Student: What is the target, and where does the binder sit on it?

Tutor: It is ribosome maturation factor RimM from a Thermotogota bacterium. The site spans several strands and their neighbouring loops and helices, with hydrophobic patches among polar and charged side chains.

Student: The target sequence is: MKVISEEYLVVGRIVKPHGLLGEVKAILPKNIAEIFTSFEEVIIATPAGREIMTTTAKRVRATPKGYLIAFEAISSIEEAERLRNTHIYVKKTSLPKLGEGEYYFFQILDSKVYDEDGEELGHVVDLIETGSNDVAVVRADGGEEKLVPLVKEYVVELNLSKRRIVVKKAAVV

The starting design, a helical minibinder of 69 residues, is: MTEKEIDKLARVKALDWFKKMRLLNGSKTDVKSQWDKLSKEEKEEQKKIAKDMLKFYTEEQIEEMLKLK

In silico complex, binder last:
Amino acid sequence: MKVISEEYLVVGRIVKPHGLLGEVKAILPKNIAEIFTSFEEVIIATPAGREIMTTTAKRVRATPKGYLIAFEAISSIEEAERLRNTHIYVKKTSLPKLGEGEYYFFQILDSKVYDEDGEELGHVVDLIETGSNDVAVVRADGGEEKLVPLVKEYVVELNLSKRRIVVKKAAVV
Amino acid sequence: MTEKEIDKLARVKALDWFKKMRLLNGSKTDVKSQWDKLSKEEKEEQKKIAKDMLKFYTEEQIEEMLKLK
């Protein structure tokens, strides 16, 4: 049994078998479901993150409460039953591209946040969406949390690869 | 396994799931409050899920989960 690498992210889960021929009902975000058959690798894993199999999806169809997925590797209800309550992983690099200035939370989680004088404010522990911009929740070493709007006027540097954010002092709420 | 232990496992696994889904989009509320907002029916569904998930864990792993807050 292999632990799934950091290159992959949980994007959904398998709820139950559907039908007799190996389809499953799954919960997935819509934007991921729309391109699900284009993923070259889909990993199905235990809730603890141990790989069960790697496969691809043949078909995905929307329902009111989720999606019906046919996987290449699964052709019977007995096989599908073993996947009940397992998790679905895809490569982070295969996720749908977001618009300019947008990012997934995993891209900025744990980023270190500094002010423009180089003082460390803490690290990102959450992201709150508002109607106009994202607000980072930044936790200092002492446990104090501050709200930092991630708007162009206040962000001096946003480096996703280095997990580094530099903001103007006026940004700290 | 007692009903109280099943209740605790349901919460532990639901919190774990909520944390995993945060990595895509974040959350406006912490994961513990998401559990508190579940309806009675939704919590019963989480209990069913937790019982089924036992098949993926050893007894030692289950005991460790029961010690979590």
């Amino acid at each position: 049994m292999k632990v799934i690498s950091e290159e992959y992210l949980v994007v959904g889960r398998i709820v139950k078998p559907h039908g007799l021929l190996g389809e499953v009902k799954a919960i997935l975000p819509k934007n991921i479901a729309e391109i699900f058959t284009s993923f070259e690798e889909v990993i199905i894993a235990t809730p603890a993150g141990r790989e069960i199999m790697t496969t691809t999806a043949k078909r995905v169809r929307a329902t009111p409460k989720g999606y019906l997925i046919a996987f290449e590797a699964i052709s019977s209800i007995e096989e599908a039953e073993r996947l009940r309550n397992t998790h679905i992983y895809v490569k982070k690099t295969s996720l749908p591209k977001l618009g300019e200035g947008e990012y997934y939370f995993f891209q900025i989680l744990d980023s270190k946040v500094y002010d423009e004088d180089g003082e460390e404010l803490g690290h990102v522990v959450d992201l709150i969406e508002t109607g106009s911009n994202d607000v980072a929740v930044v936790r200092a070493d002492g446990g104090e949390e501050k709200l930092v709007p991630l708007v162009k006027e206040y962000v001096v540097e946003l480096n996703l690869s280095k997990r580094r954010i530099v903001v103007k002092k006026a940004a700290v709420v | 396994m007692t009903e109280k232990e099943i209740d605790k496992l349901a919460r532990v696994k639901a919190l774990d799931w909520f944390k995993k889904m945060r990595l895509l989009n974040g959350s406006k509320t912490d994961v513990k409050s998401q559990w508190d907002k579940l309806s009675k029916e939704e919590k019963e569904e989480q209990k069913k899920i937790a019982k089924d998930m036992l098949k993926f864990y050893t007894e030692e792993q289950i005991e460790e989960m029961l010690k979590l807050k």

How should I read each step?

Tutor: As a comparison with the reference, the best design so far. Every structure and every effect on binding here is a computed judgement of the interface, and none is measured.

Student: Does K20P/L24Q/N25L make the binder bind the target better?

Tutor: No, it is predicted to bind far worse. In the binder's first helix, Lys20 rests on the target's Val10 and His87 and hydrogen-bonds to its Pro47 backbone, while Leu24 covers target Leu9, Val11 and Tyr104. Binder Asn25 has no steady partner. The variant has no reliable placement, plausibly because proline disrupts the helix and glutamine is too polar for that patch.

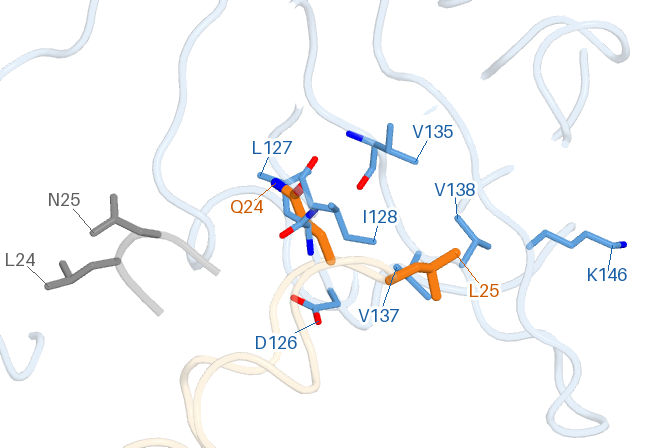
L24Q and N25L overlaid on the reference pose near target Asp126, Leu127 and Ile128, with old side chains gray, new ones orange and target residues blue. In every panel, a dashed line is a polar contact in that particular model; the text counts only contacts that most of the models share.

Student: What does W17S/D52H do to binding?

Tutor: It greatly weakens predicted binding. Trp17, in the binder's first helix, lies across target Val10, Gly12, Arg13 and His87. Asp52, in its third helix, leans on target Arg84 and hydrogen-bonds to Asn85. The new contacts are uncertain, but glycine leaves room for a broad ring, and serine probably cannot fill it.

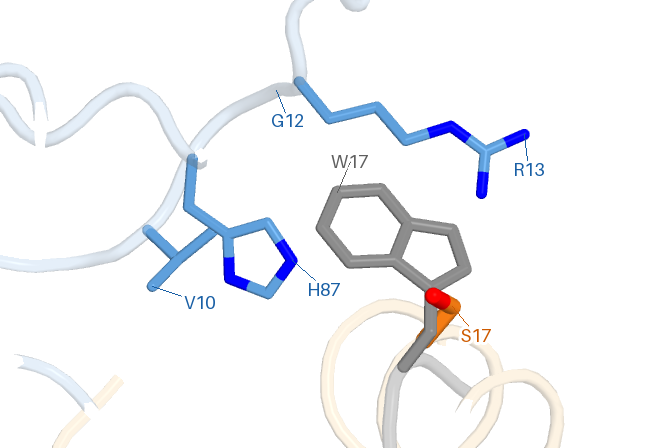
W17S overlaid on the reference pose beside target Val10, Gly12, Arg13 and His87.

Student: Does K20V/D52N weaken or strengthen binding?

Tutor: It weakens it sharply in the prediction, leaving no dependable pose. Valine lacks the reach and the amino group that binder Lys20 offers the target's Pro47 backbone. Asparagine removes a negative charge beside target Arg84, so either change could be responsible.

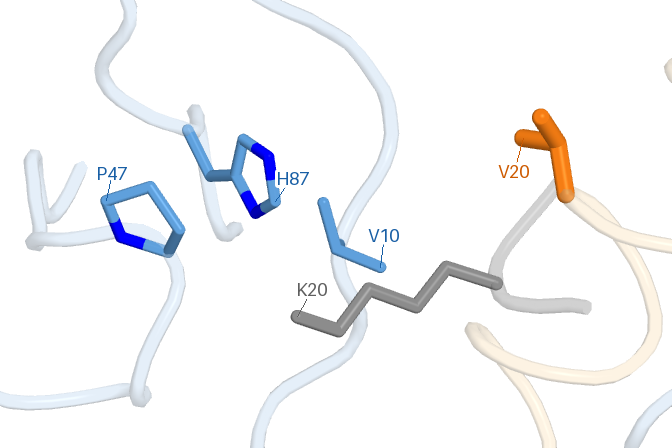
K20V with target Val10, Pro47 and His87.

Student: Verdict on L23I/D52P/F56M?

Tutor: Strongly detrimental, as modelled. Binder Leu23, in the first helix, touches target Leu9 and Phe106 and shares a backbone hydrogen bond with the latter. Binder Phe56, in the third, sits on target Thr46, Pro47 and Thr86, its backbone bonding to Arg50. No clear arrangement replaces this. Proline may distort the third helix just as it loses its ring.

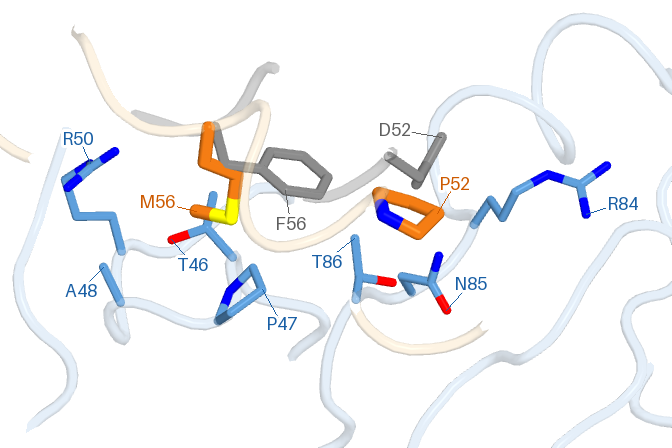
F56M and D52P overlaid on the reference pose near target Thr46, Pro47, Arg84, Asn85 and Thr86.

Student: Is the effect of K20S/V31S/Y57M on affinity positive, negative, or null?

Tutor: The predicted effect is negative and large, with no settled pose. Serine is probably too short to replace binder Lys20 along target Val10 and His87, and methionine removes the ring that the binder's loop residue Tyr57 sets against target Ala48. Val31, in the binder's second helix, has no lasting target contact, so any effect there is likely indirect.

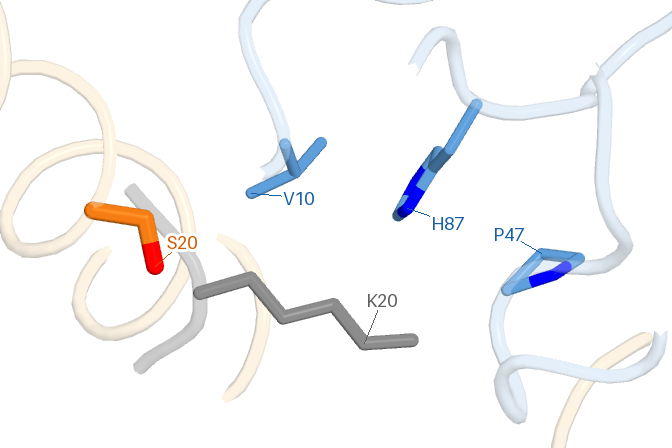
K20S with target Val10, Pro47 and His87.

Student: Is binding worse or better with M21F/I49L/Y57F?

Tutor: Far worse, by the computation. Met21 in the binder's first helix only grazes target Val11 and Pro29, and Ile49 in the third only grazes target Arg13 and Asn85. Binder Tyr57 loses just its hydroxyl. Yet the variant cannot be placed reliably, and the contacts don't explain so large a loss.

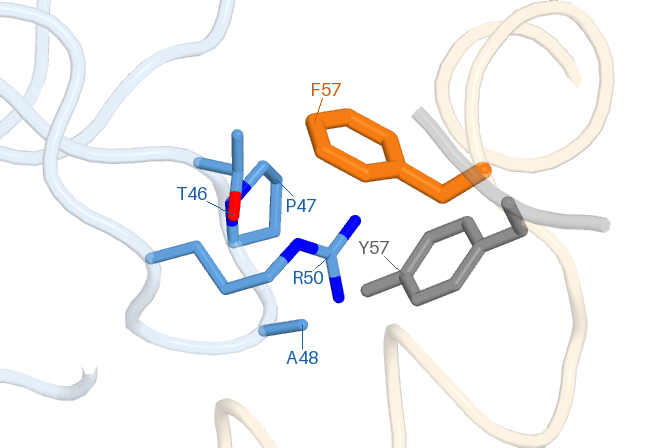
Y57F overlaid on the reference pose near target Pro47, Ala48 and Arg50.

Student: Does W17E/K28H improve binding?

Tutor: No, predicted binding falls steeply, and the pose becomes uncertain. The binder's loop residue Lys28 merely brushes target Glu129, whereas its Trp17 covers a broad surface. Glutamate might seem a partner for target Arg13, but a charge probably cannot replace a ring lying over Val10 and Gly12.

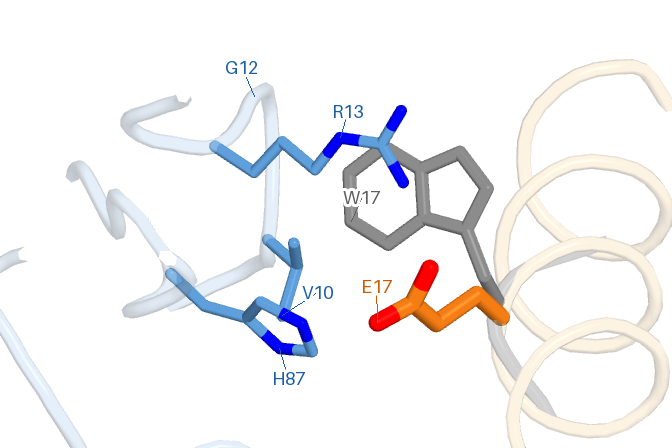
W17E overlaid on the reference pose beside target Val10, Gly12, Arg13 and His87.

Student: What does K13L/W17L do to binding?

Tutor: It weakens modelled binding severely, with no trustworthy placement. Lys13, in the binder's first helix, hardly reaches target Pro47, so suspicion falls on losing Trp17, though that change is not isolated. Leucine is hydrophobic but neither flat nor wide, which suggests that shape matters here.

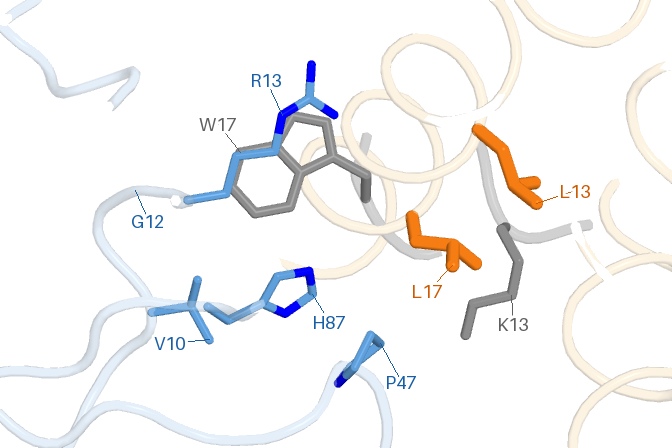
W17L and K13L overlaid on the reference pose near target Val10, Arg13, Pro47 and His87.

Student: Does L23R/D52F weaken or strengthen binding?

Tutor: It is expected to weaken it greatly. No firm pose emerges, but arginine would bring a charge to the target's nonpolar Leu9 and Phe106. Phenylalanine's side chain also cannot make the hydrogen bond that binder Asp52 forms with target Asn85.

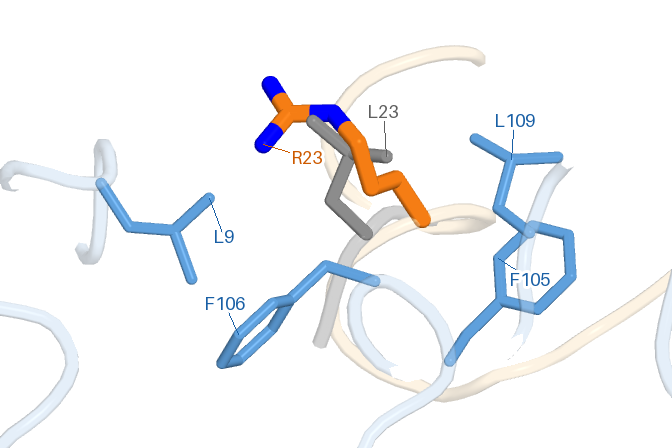
L23R overlaid on the reference pose near target Leu9, Phe105, Phe106 and Leu109.

Student: Verdict on L23I/L24A/I49F?

Tutor: Highly detrimental in the prediction, with the new contacts unresolved. Alanine would withdraw most of binder Leu24 from target Leu9, Val11 and Tyr104. Isoleucine branches close to the backbone and may fit position 23 poorly, while phenylalanine adds bulk near target Arg13 and Asn85. Their shares cannot be separated.

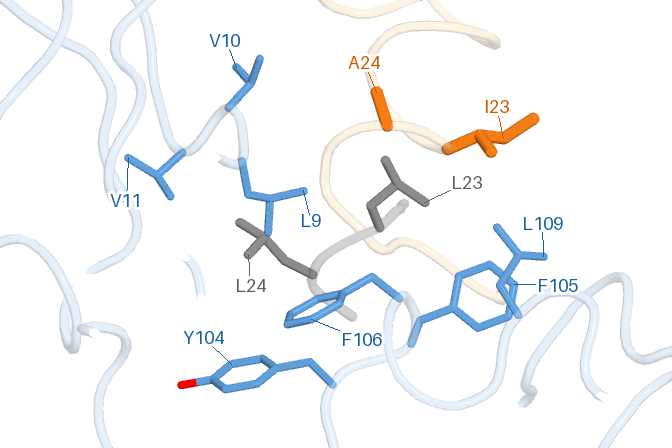
L24A and L23I overlaid on the reference pose near target Leu9, Val11, Tyr104 and Phe106.

Student: Is the effect of I49V/Y57W on affinity positive, negative, or null?

Tutor: Negative, as computed, though less drastic than the earlier losses. Valine trims a binder side chain that scarcely meets the target, and tryptophan may be too bulky where binder Tyr57 meets target Ala48. Without a reliable pose, that remains a guess.

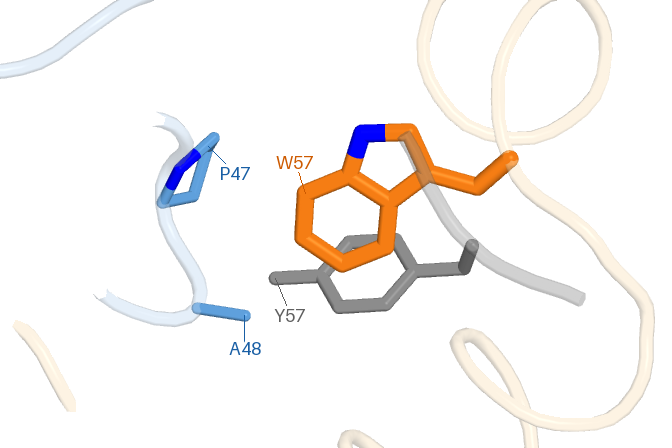
Y57W overlaid on the reference pose beside target Pro47 and Ala48.

Student: Is binding worse or better with R22H/L24I/F56H?

Tutor: Much worse in the prediction, with no convincing placement. Arg22, in the binder's first helix, forms a salt bridge with target Asp126, which a shorter, mostly neutral histidine is unlikely to keep. Isoleucine reshapes the contact with target Leu9 and Val11, and the other histidine brings a smaller, more polar ring to target Pro47.

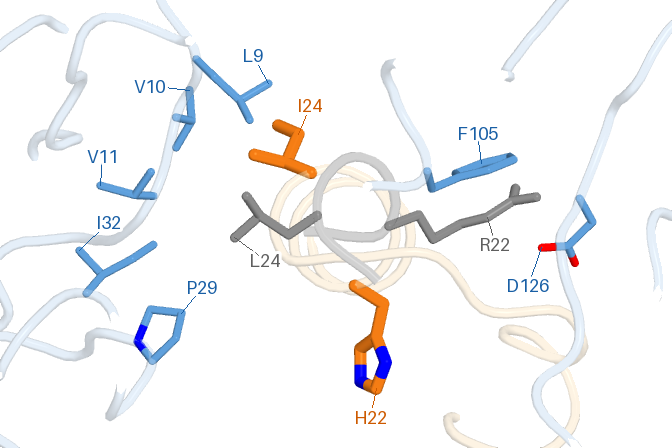
L24I and R22H overlaid on the reference pose near target Leu9, Val11, Phe105 and Asp126.

Student: Does F56Y/Q61E make the binder bind better?

Tutor: Yes, predicted binding goes up, and this becomes the reference. Binder Tyr56 keeps the ring contacts with target Thr46, Pro47 and Thr86 and adds hydrogen bonds to the backbone of Arg82 and Arg84. In the binder's fourth helix, Gln61 only skims target Arg50, whereas Glu61 forms a salt bridge with it. Either addition could explain the gain.

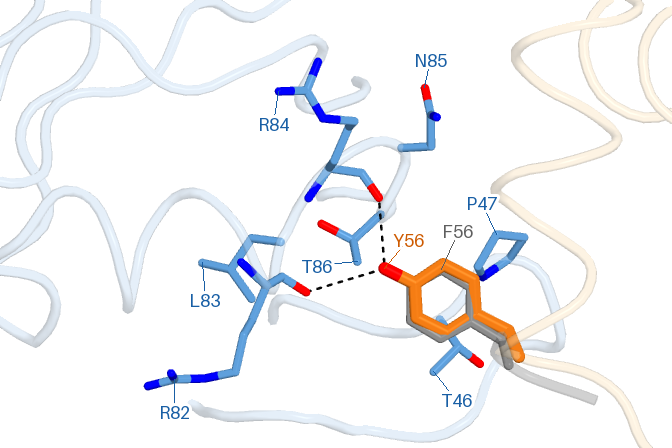
F56Y with target Thr46, Pro47, Arg82, Arg84 and Thr86.

Student: What does K13F/M21F/D30S do on top of that?

Tutor: It strengthens predicted binding, so all three changes join the reference. Binder Met21, which by now rests on target Val10 and Val11, gives way to a phenylalanine against Val11 and Pro29, a nonpolar surface that could suit a ring. Binder Phe13 loses lysine's faint touch on target Pro47, and loop position 30 has no steady contact before or after. M21F also appears in an earlier losing combination, so the contacts don't settle the credit.

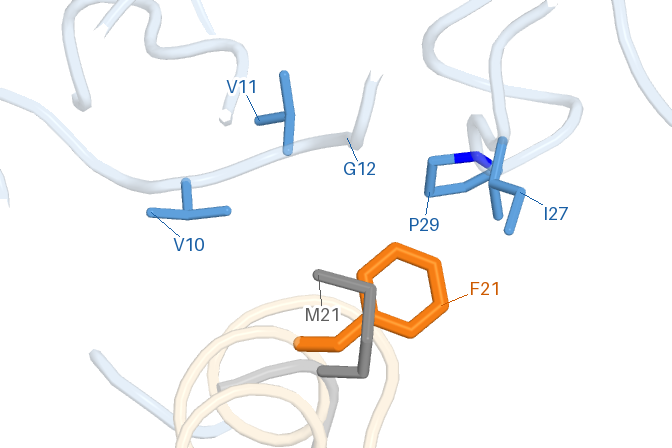
M21F with target Val10, Val11 and Pro29.

Student: Does R22H/Y57F weaken or strengthen binding?

Tutor: It weakens it, as modelled, so the reference stays. Binder His22 still touches target Phe105 and hydrogen-bonds to Asp126 and the Leu127 backbone, but the salt bridge is gone. Binder Phe57 lies on target Pro47 and Ala48 just as the reference's tyrosine does. The lost charge pair is the likelier cause, though the missing hydroxyl may contribute.

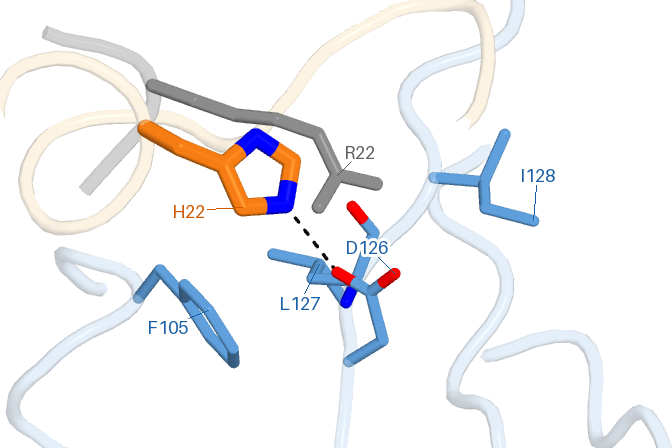
R22H with target Phe105, Asp126 and Leu127.

Student: Verdict on F21M/Y56F?

Tutor: Neutral: predicted binding is about the same, and the reference keeps Phe21 and Tyr56. Binder Met21 returns to target Val10 and Val11, and Phe56 gives up the bonds to the target's Arg82 and Arg84 backbone. Elsewhere, binder Lys20 gains a hydrogen bond to target His87 and binder Lys55 one to the Arg84 backbone, while binder Leu24 leaves target Tyr104. Those new bonds may compensate. Since undoing both changes costs so little, Q61E, K13F and D30S as a group seem sufficient for the earlier gains.

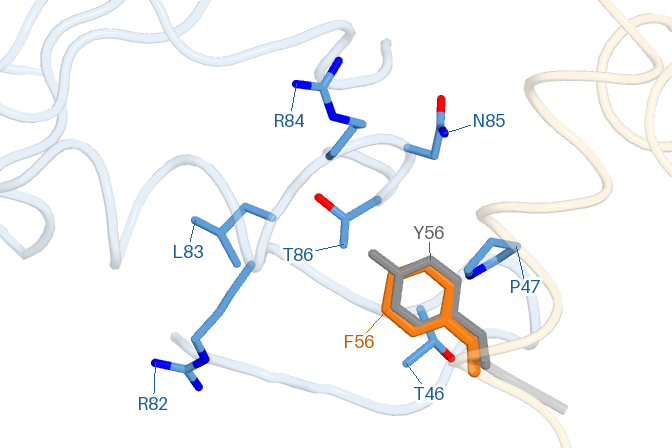
Y56F with target Thr46, Pro47, Arg82, Arg84 and Thr86.

Student: Is the effect of L23S/Y57I/E61D on affinity positive, negative, or null?

Tutor: Strongly negative in the prediction, and the pose is no longer dependable. Serine removes the binder's hydrophobic cover for target Leu9, and isoleucine takes the ring away from target Pro47 and Ala48. Aspartate keeps the charge of binder Glu61 but may be too short to reach target Arg50.

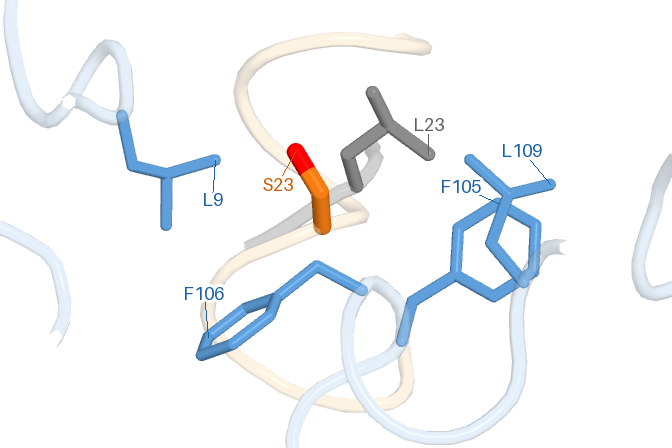
L23S with target Leu9, Phe105, Phe106 and Leu109.

Student: Is binding worse or better with L23Q/Y56F?

Tutor: Worse, as computed. Binder Gln23 keeps the backbone bond to target Phe106 and lies against Leu9 and Phe106, but it puts a polar amide on a greasy surface. Binder Phe56 again lacks the hydroxyl's bonds, and binder Lys20 slips off target His87. Because Y56F is tolerated alongside F21M, glutamine is the likelier cause, though not a proven one.

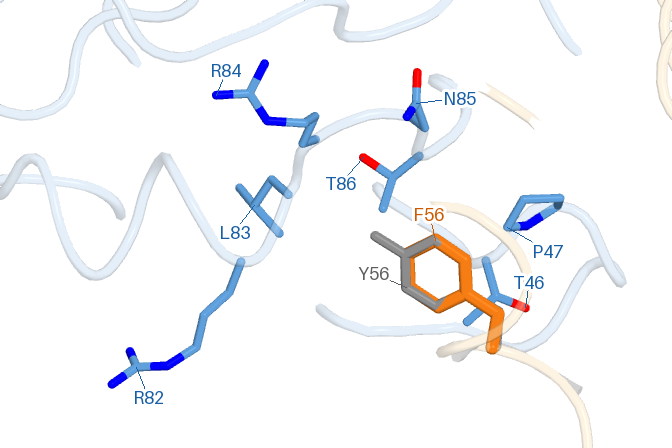
Y56F beside target Pro47, Arg82, Arg84 and Thr86.

Student: Which design comes out best overall?

Tutor: The one carrying K13F/M21F/D30S/F56Y/Q61E. It is predicted to bind far better than the start, and its interface is modelled with confidence.

Its sequence is: MTEKEIDKLARVFALDWFKKFRLLNGSKTSVKSQWDKLSKEEKEEQKKIAKDMLKYYTEEEIEEMLKLK

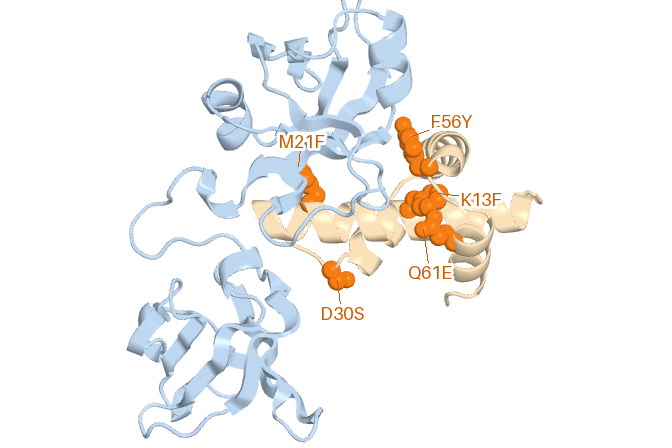
The whole final complex, with the target pale blue, the binder pale orange and side chains that differ from the start as orange spheres.

Student: So what does this target want from a binder?

Tutor: Every step combines changes, so these preferences are inferred. On the binder's first helix, the predictions favor a broad aromatic Trp17 over target Val10, Gly12, Arg13 and His87, and a long Lys20 reaching the target's Pro47 backbone. They favor leucines at 23 and 24 for the hydrophobic patch around target Leu9, and a positive Arg22 opposite target Asp126. Binder position 21 can hold phenylalanine or methionine, depending on its company.

Further along the binder, they favor Asp52 beside target Arg84 and Asn85, tyrosine or phenylalanine at 56 over target Thr46, Pro47 and Thr86, Tyr57 against target Pro47 and Ala48, and a negative Glu61 facing target Arg50. They argue against prolines in the contacting helices, shrinking binder Trp17 or Lys20, making either leucine polar or swapping it for isoleucine, and trading the Arg22 salt bridge for neutral hydrogen bonds.